Side-chain changes in a minibinder for a DUF469 protein

The target is a DUF469 domain-containing protein from Alteromonadales.

Target sequence: MSEQPTRNKRLQKKMYLGEWAILGFEFSFKLTEASDEQYELFFNSLEELVNTEELYISLDNNSESFEGSVTSAQRYGNATEEDRAAIEALLNKHSIVSEVKVGGLVDAFYEM

Starting binder sequence: SNWEKRVEYDEAEDPNRPSRMTLYAYDEDGNRYVLRAKEVPPRASKLQIITAFAQLALQLPRLVEELADALEAAQ

This is the structural model for those sequences.
């Protein structure tokens, strides 16, 4: 009997460690002055993407400068490179959006 | 969880007072829970209103899951 006991799995799960670590990414952009309809189109597109791809996005802004973070809607799910590409494509598709930056995948609990 | 989710905008009757935007979840029995709320400033621009809506709506799937987990843990 040479197996070592594993760490407390409940604590690891609660602290997002080991097999319960999750990946996410950050992004930023600016909005130009635009019509109400253009703002609605953009934010509706973002909401649709979140629902379709089962993402969780936290979005903060100061005036027209926006910073966001993305994780999976599943508590222990991961954001993926496909998700990064989808966010980047959406941001670049809308003419009212500029200065797009999409970060790489990182540990969502400890690095974001 | 198969909870109904809703963002509602409660515009203040007095235009000099802030309005409230609230994210609700409804469980399978119809009980209503407030997940998040934000004040919308008086005389908010359309961008401010849309941004507040989006900030709540973009978090909705995860917030419902977190509530469901919390209720399970309390059993």
């Amino acid at each position: 009997m040479s197996e070592q006991p594993t760490r407390n799995k409940r604590l690891q799960k609660k602290m997002y460690l080991g097999e319960w670590a999750i990946l996410g990414f950050e992004f930023s952009f600016k909005l130009t002055e635009a019509s109400d309809e253009q703002y609605e189109l953009f934010f509706n597109s973002l909401e649709e993407l979140v629902n379709t791809e089962e993402l969780y996005i936290s979005l903060d802004n100061n005036s027209e400068s926006f910073e966001g973070s993305v994780t999976s809607a599943q508590r222990y799910g991961n954001a993926t490179e496909e998700d990064r590409a989808a966010i980047e494509a959406l941001l670049n598709k809308h003419s009212i959006v500029s200065e797009v930056k999409v970060g790489g995948l990182v540990d969502a609990f400890y690095e974001m | 969880s198969n909870w109904e989710k809703r963002v509602e905008y409660d515009e203040a009757e007095d235009p000099n007072r802030p309005s409230r935007m609230t994210l609700y979840a409804y469980d399978e029995d119809g009980n209503r829970y407030v997940l998040r709320a934000k004040e919308v400033p008086p005389r908010a621009s359309k961008l401010q209103i849309i941004t507040a809506f989006a900030q709540l709506a973009l978090q909705l799937p995860r917030l419902v899951e977190e509530l469901a987990d919390a209720l399970e843990a309390a059993q």

Every structure and binding outcome here comes from computed predictions, and none from measurement.

The starting binder is the first reference, and its L58 has no assignable partners because the complex cannot be modelled reliably. What does L58Y do? Predicted binding is about the same, and the reference stands. Placement remains uncertain, so there are no contacts to interpret.

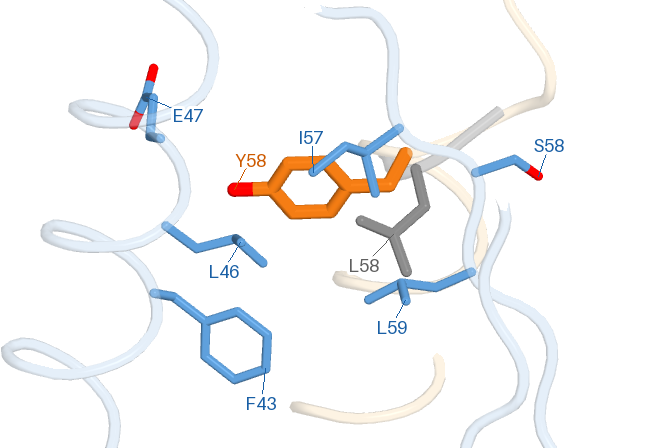
L58Y near target F43, L46, E47 and I57, with the old binder overlaid on the new pose, the old side chain gray, the new one orange and target residues blue. Here and below, any dashes link polar atoms that lie close in one sampled model; some don't hold up in repeat predictions, and the text doesn't count them.

What about L58W+E65Y, at two positions in the same binder helix, neither with defined contacts? This variant is predicted to bind far better and becomes the reference. Binder W58 lies against target F43, L46, E47 and I57, with a backbone-to-backbone hydrogen bond to I57. Binder Y65 touches target R75 and hydrogen-bonds to the backbone of A73. The rings may anchor the helix at separate points, though their contributions are not isolated here.

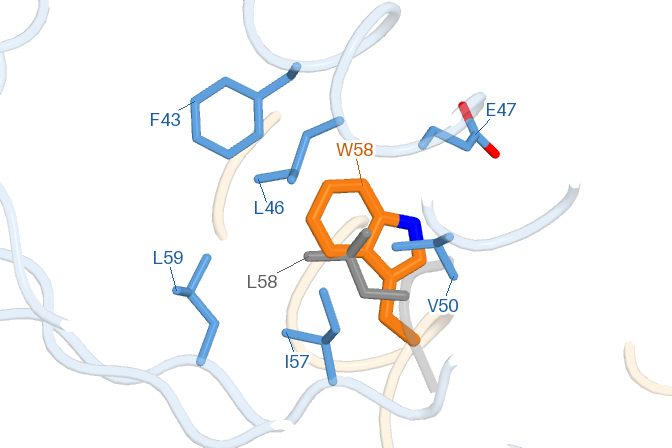
L58W among target F43, L46, E47, V50, I57 and L59.

Binder W58 occupies that largely hydrophobic patch, while L60 only grazes target Y56. How does W58F+L60E fare? The modelled interface deteriorates sharply. F58 meets target L46, E47, I57 and L59 but misses F43, and E60 rests against Y56. The smaller ring, the added charge or both could be responsible.

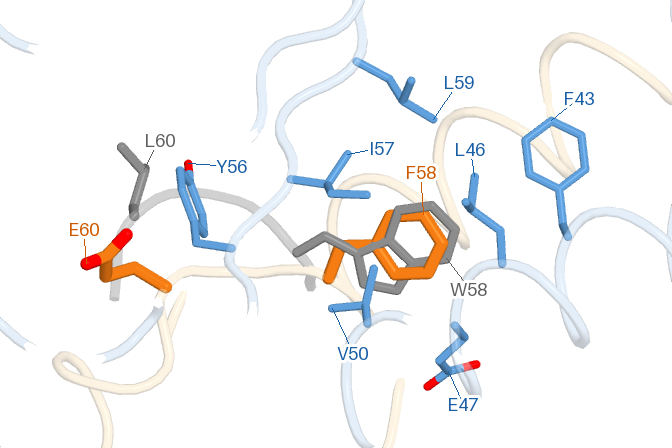
W58F+L60E with target F43, L46, E47, Y56, I57 and L59.

Binder Q55 touches target L59 and hydrogen-bonds to N61, while binder P61 leans on target Y56. What follows from Q55E+P61A? Predicted binding is much weaker, with no dependable placement. Glutamate lacks the amide's hydrogen-bond donor and alanine lacks proline's ring, and either loss might matter.

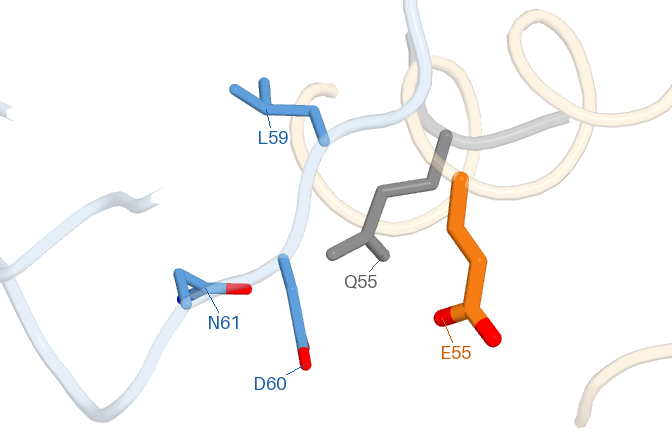
Q55E near target L59, D60 and N61, with the variant overlaid on the earlier pose.

Binder L47 sits against Y39 and F43 on a target helix. What is the effect of L47A? It is predicted to weaken binding greatly, leaving the binder's position unresolved. A methyl group is probably too short to cover the aromatic surface that leucine reaches.

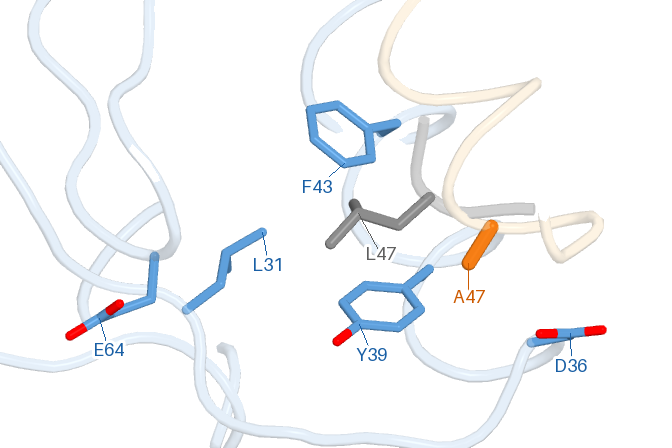
L47A beside target L31, D36, Y39, F43 and E64.

How does Y65Q compare, given that the binder's tyrosine contacts target A73 and R75? The variant is predicted to bind far more weakly, and no reliable arrangement emerges. Glutamine can also form hydrogen bonds, which suggests that tyrosine's ring or reach is important.

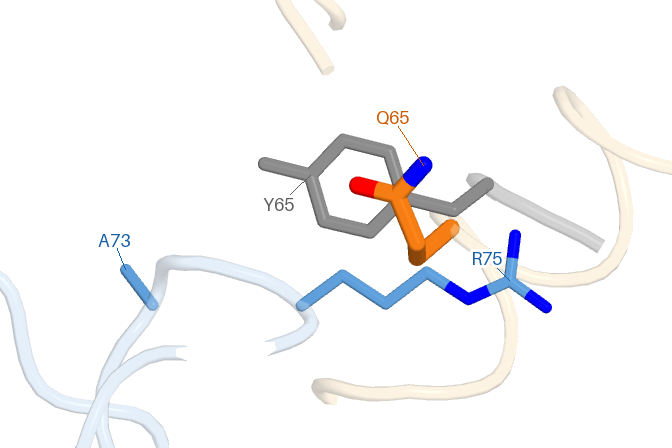
Y65Q next to target A73 and R75.

Binder W58 touches target F43, L46, E47 and I57, and binder P61 touches target Y56. What happens with W58F+P61W? Predicted binding is far weaker, and the complex is too uncertain to read. A bulky ring at 61 may fit poorly, but its effect cannot be separated from shrinking the ring at 58.

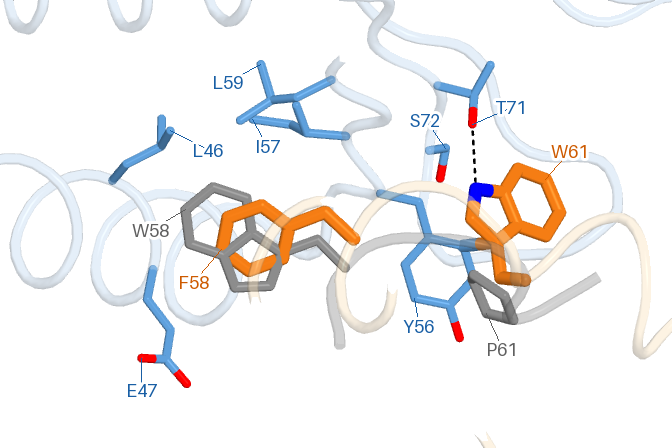
W58F+P61W with target L46, E47, Y56, I57, T71 and S72.

What if P61G alone replaces the binder's proline beside target Y56? The binder is predicted to bind much worse and has no settled placement. Glycine removes a nonpolar contact surface and frees the backbone, either of which could unsettle this stretch of helix.

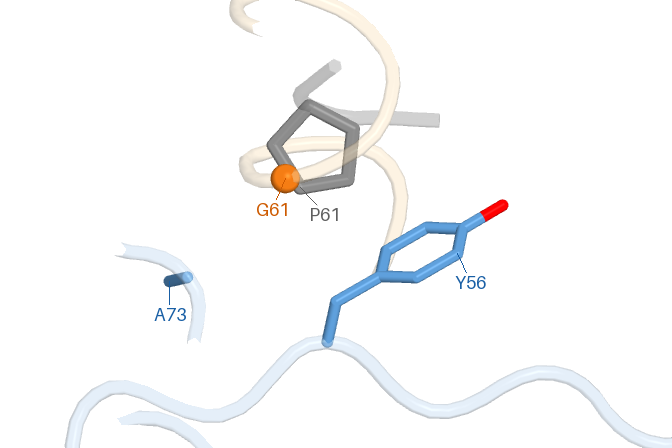
P61G near target Y56 and A73.

Binder I50 contacts target Y39, E40 and F43, while W58 covers the patch around target L46 and I57. What does I50R+W58L bring? The modelled interface improves, and this variant becomes the reference, retaining Y65. R50 forms salt bridges with target D36 and E40 and still touches F43. L58 fits against target L46, E47, V50, I57 and L59, keeping the backbone hydrogen bond. Binder A57, P61 and R62 gain contacts with target E47, V50 and A73 respectively, while binder K46 loses its salt bridge to E40 and Q55 its hydrogen bond to N61. Arginine plausibly suits the acidic helix and leucine the hydrophobic patch, but neither can take sole credit.

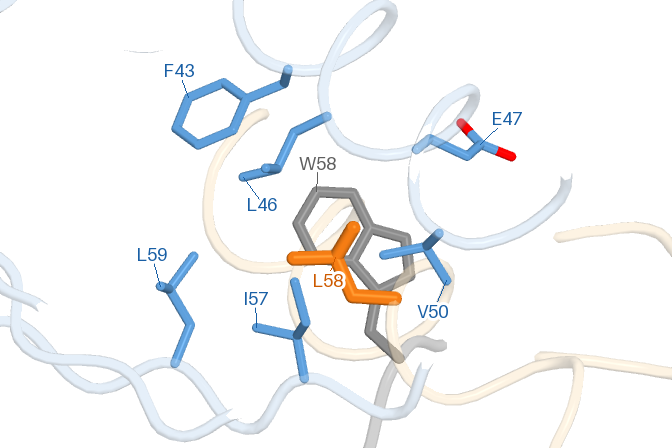
W58L among target F43, L46, E47, V50, I57 and L59.

With binder L58 now nestled among target L46, E47, V50, I57 and L59, what does L58Y do? It is predicted to weaken binding severely, and the binder can no longer be placed with confidence. Since tryptophan is accommodated in an earlier reference, size alone is an unlikely explanation. Tyrosine's shape or the burial of its hydroxyl may be the difficulty.

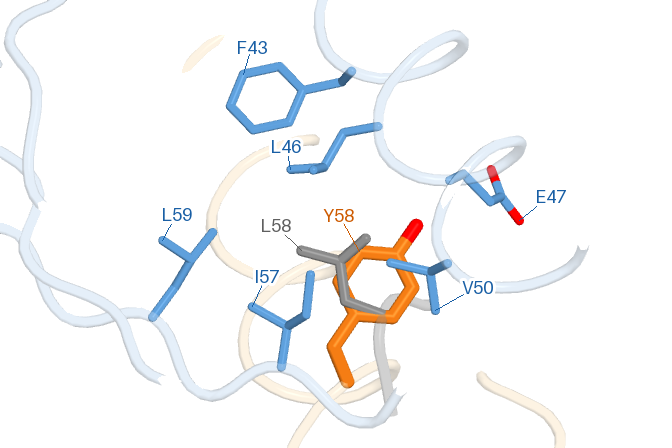
L58Y surrounded by target F43, L46, E47, V50, I57 and L59.

Binder P61 now rests against target V50. How does P61D fare? Predicted binding is much weaker. D61 only brushes target Y56, and binder A57 and Q59 lose their packing against target E47 and Y56, although some contacts form elsewhere. A carboxylate is probably a poor substitute for a nonpolar ring beside valine.

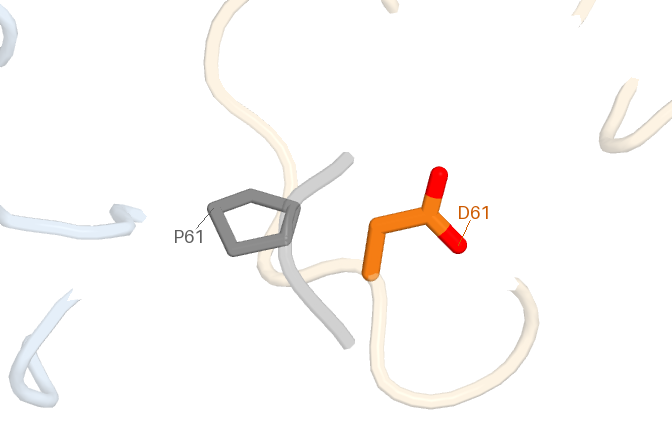
P61D with the old binder overlaid on the new pose and no target residue near enough to draw.

Binder A57 touches target E47, as does L58 from within its hydrophobic patch. What comes of A57R+L58Y? The variant is predicted to bind far worse, with no trustworthy contacts. Arginine might in principle pair with E47, but it does not rescue L58Y, which is already damaging alone.

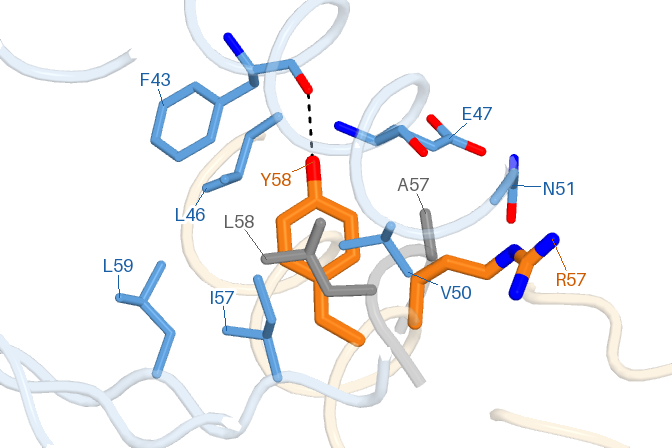
A57R+L58Y with target L46, E47, V50, N51 and I57.

In this reference, binder Y65 hydrogen-bonds to target E54 and lies against loop residues A73 and Q74. What does Y65T do? The modelled interface deteriorates greatly. T65 makes no lasting contact with the target, presumably because its hydroxyl sits too close to the backbone to reach the loops.

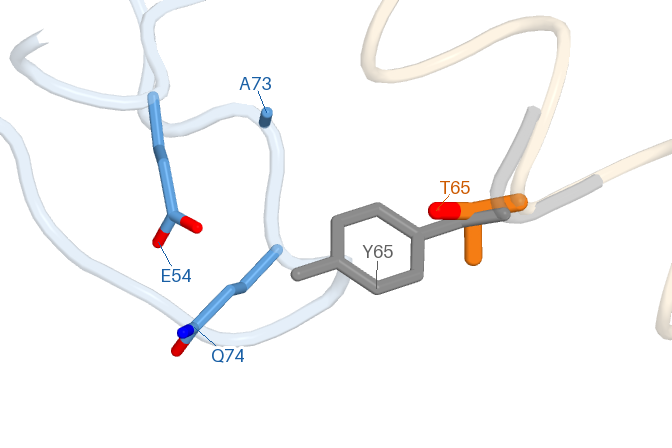
Y65T beside target E54, A73 and Q74.

Binder Q59 touches and hydrogen-bonds to target Y56, while Y65 engages the target loops. How does Q59N+Y65H compare? It is predicted to bind much more weakly. N59 still touches Y56 and bonds to the backbone of target I57, but binder L58 loses its own backbone bond there, and H65 finds no steady partner. Both replacements are shorter, so lost reach at either position could contribute.

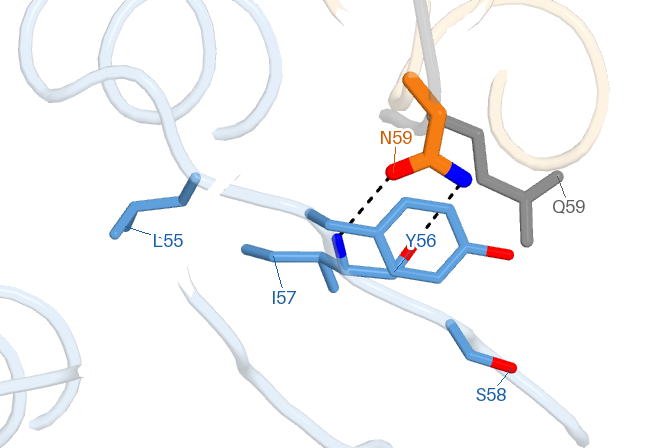
Q59N alongside target L55, Y56, I57 and S58.

Binder L47 meets target Y39 and F43, and binder Q59 meets target Y56. What is the result of L47V+Q59K? Predicted binding is far weaker, and the docking becomes uncertain. Valine may fall short of the rings, or lysine may fail to reproduce glutamine's hydrogen bond.

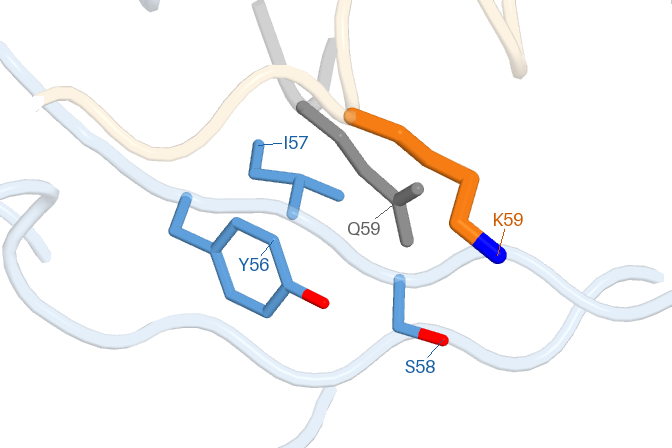
Q59K near target Y56, I57 and S58, with the variant overlaid on the earlier pose.

What about Q59Y+P61N, which replaces binder residues touching target Y56 and V50 respectively? The pair is predicted to weaken binding greatly. N61 keeps contact with V50 and hydrogen-bonds to target N51, but Y59 has no consistent partner. Binder L58 also loses target L46, E47 and its backbone bond to I57, suggesting that the helix sits less snugly.

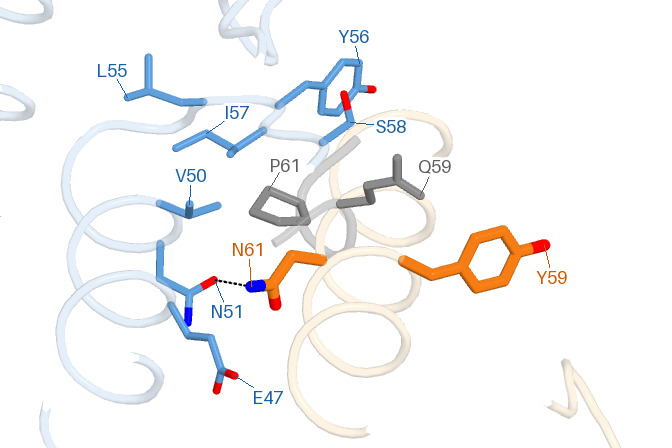
Q59Y+P61N with target E47, V50, N51, Y56 and I57.

Binder T51 lies against target F66. What does T51V do? The variant is predicted to bind far more tightly and becomes the reference. V51 touches both target F43 and F66, while binder K46 loses some packing against target D36. Exchanging a hydroxyl for a methyl group preserves the branched shape and probably suits these aromatic neighbours better.

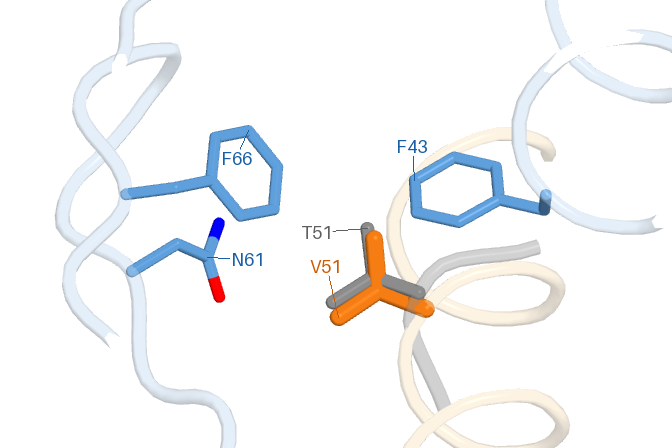
T51V beside target F43, N61 and F66.

The best design overall carries I50R+T51V+E65Y relative to the start, with leucine again at 58: SNWEKRVEYDEAEDPNRPSRMTLYAYDEDGNRYVLRAKEVPPRASKLQIRVAFAQLALQLPRLVYELADALEAAQ

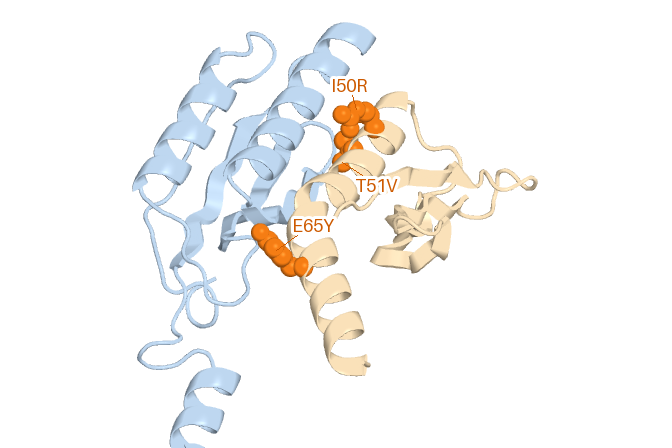
The whole final complex, with the target pale blue, the binder pale orange and side chains that differ from the start as orange spheres.

The predictions favor a binder helix with a compact hydrophobic centre: V51 against target F43 and F66, and L58 among target L46, V50, I57 and L59, with a backbone bond to I57. At one end, they favor leucine at binder position 47, reaching target Y39, and positive charges facing the acidic target helix. In the final model, binder K46 pairs with target D36, and binder R50 with target E40 and E47.

At the other end, they favor binder P61 against target V50 and the long aromatic Y65, which reaches target E54, A73 and Q74. Binder Q55, Q59 and R62 add hydrogen bonds to the target's strands and adjoining loop, though none is tested alone. The changes to avoid for predicted binding are trimming binder L47 to alanine, leaving a hydroxyl at 51, placing tyrosine at 58, exchanging P61 for glycine or aspartate, and replacing Y65 with a smaller polar residue.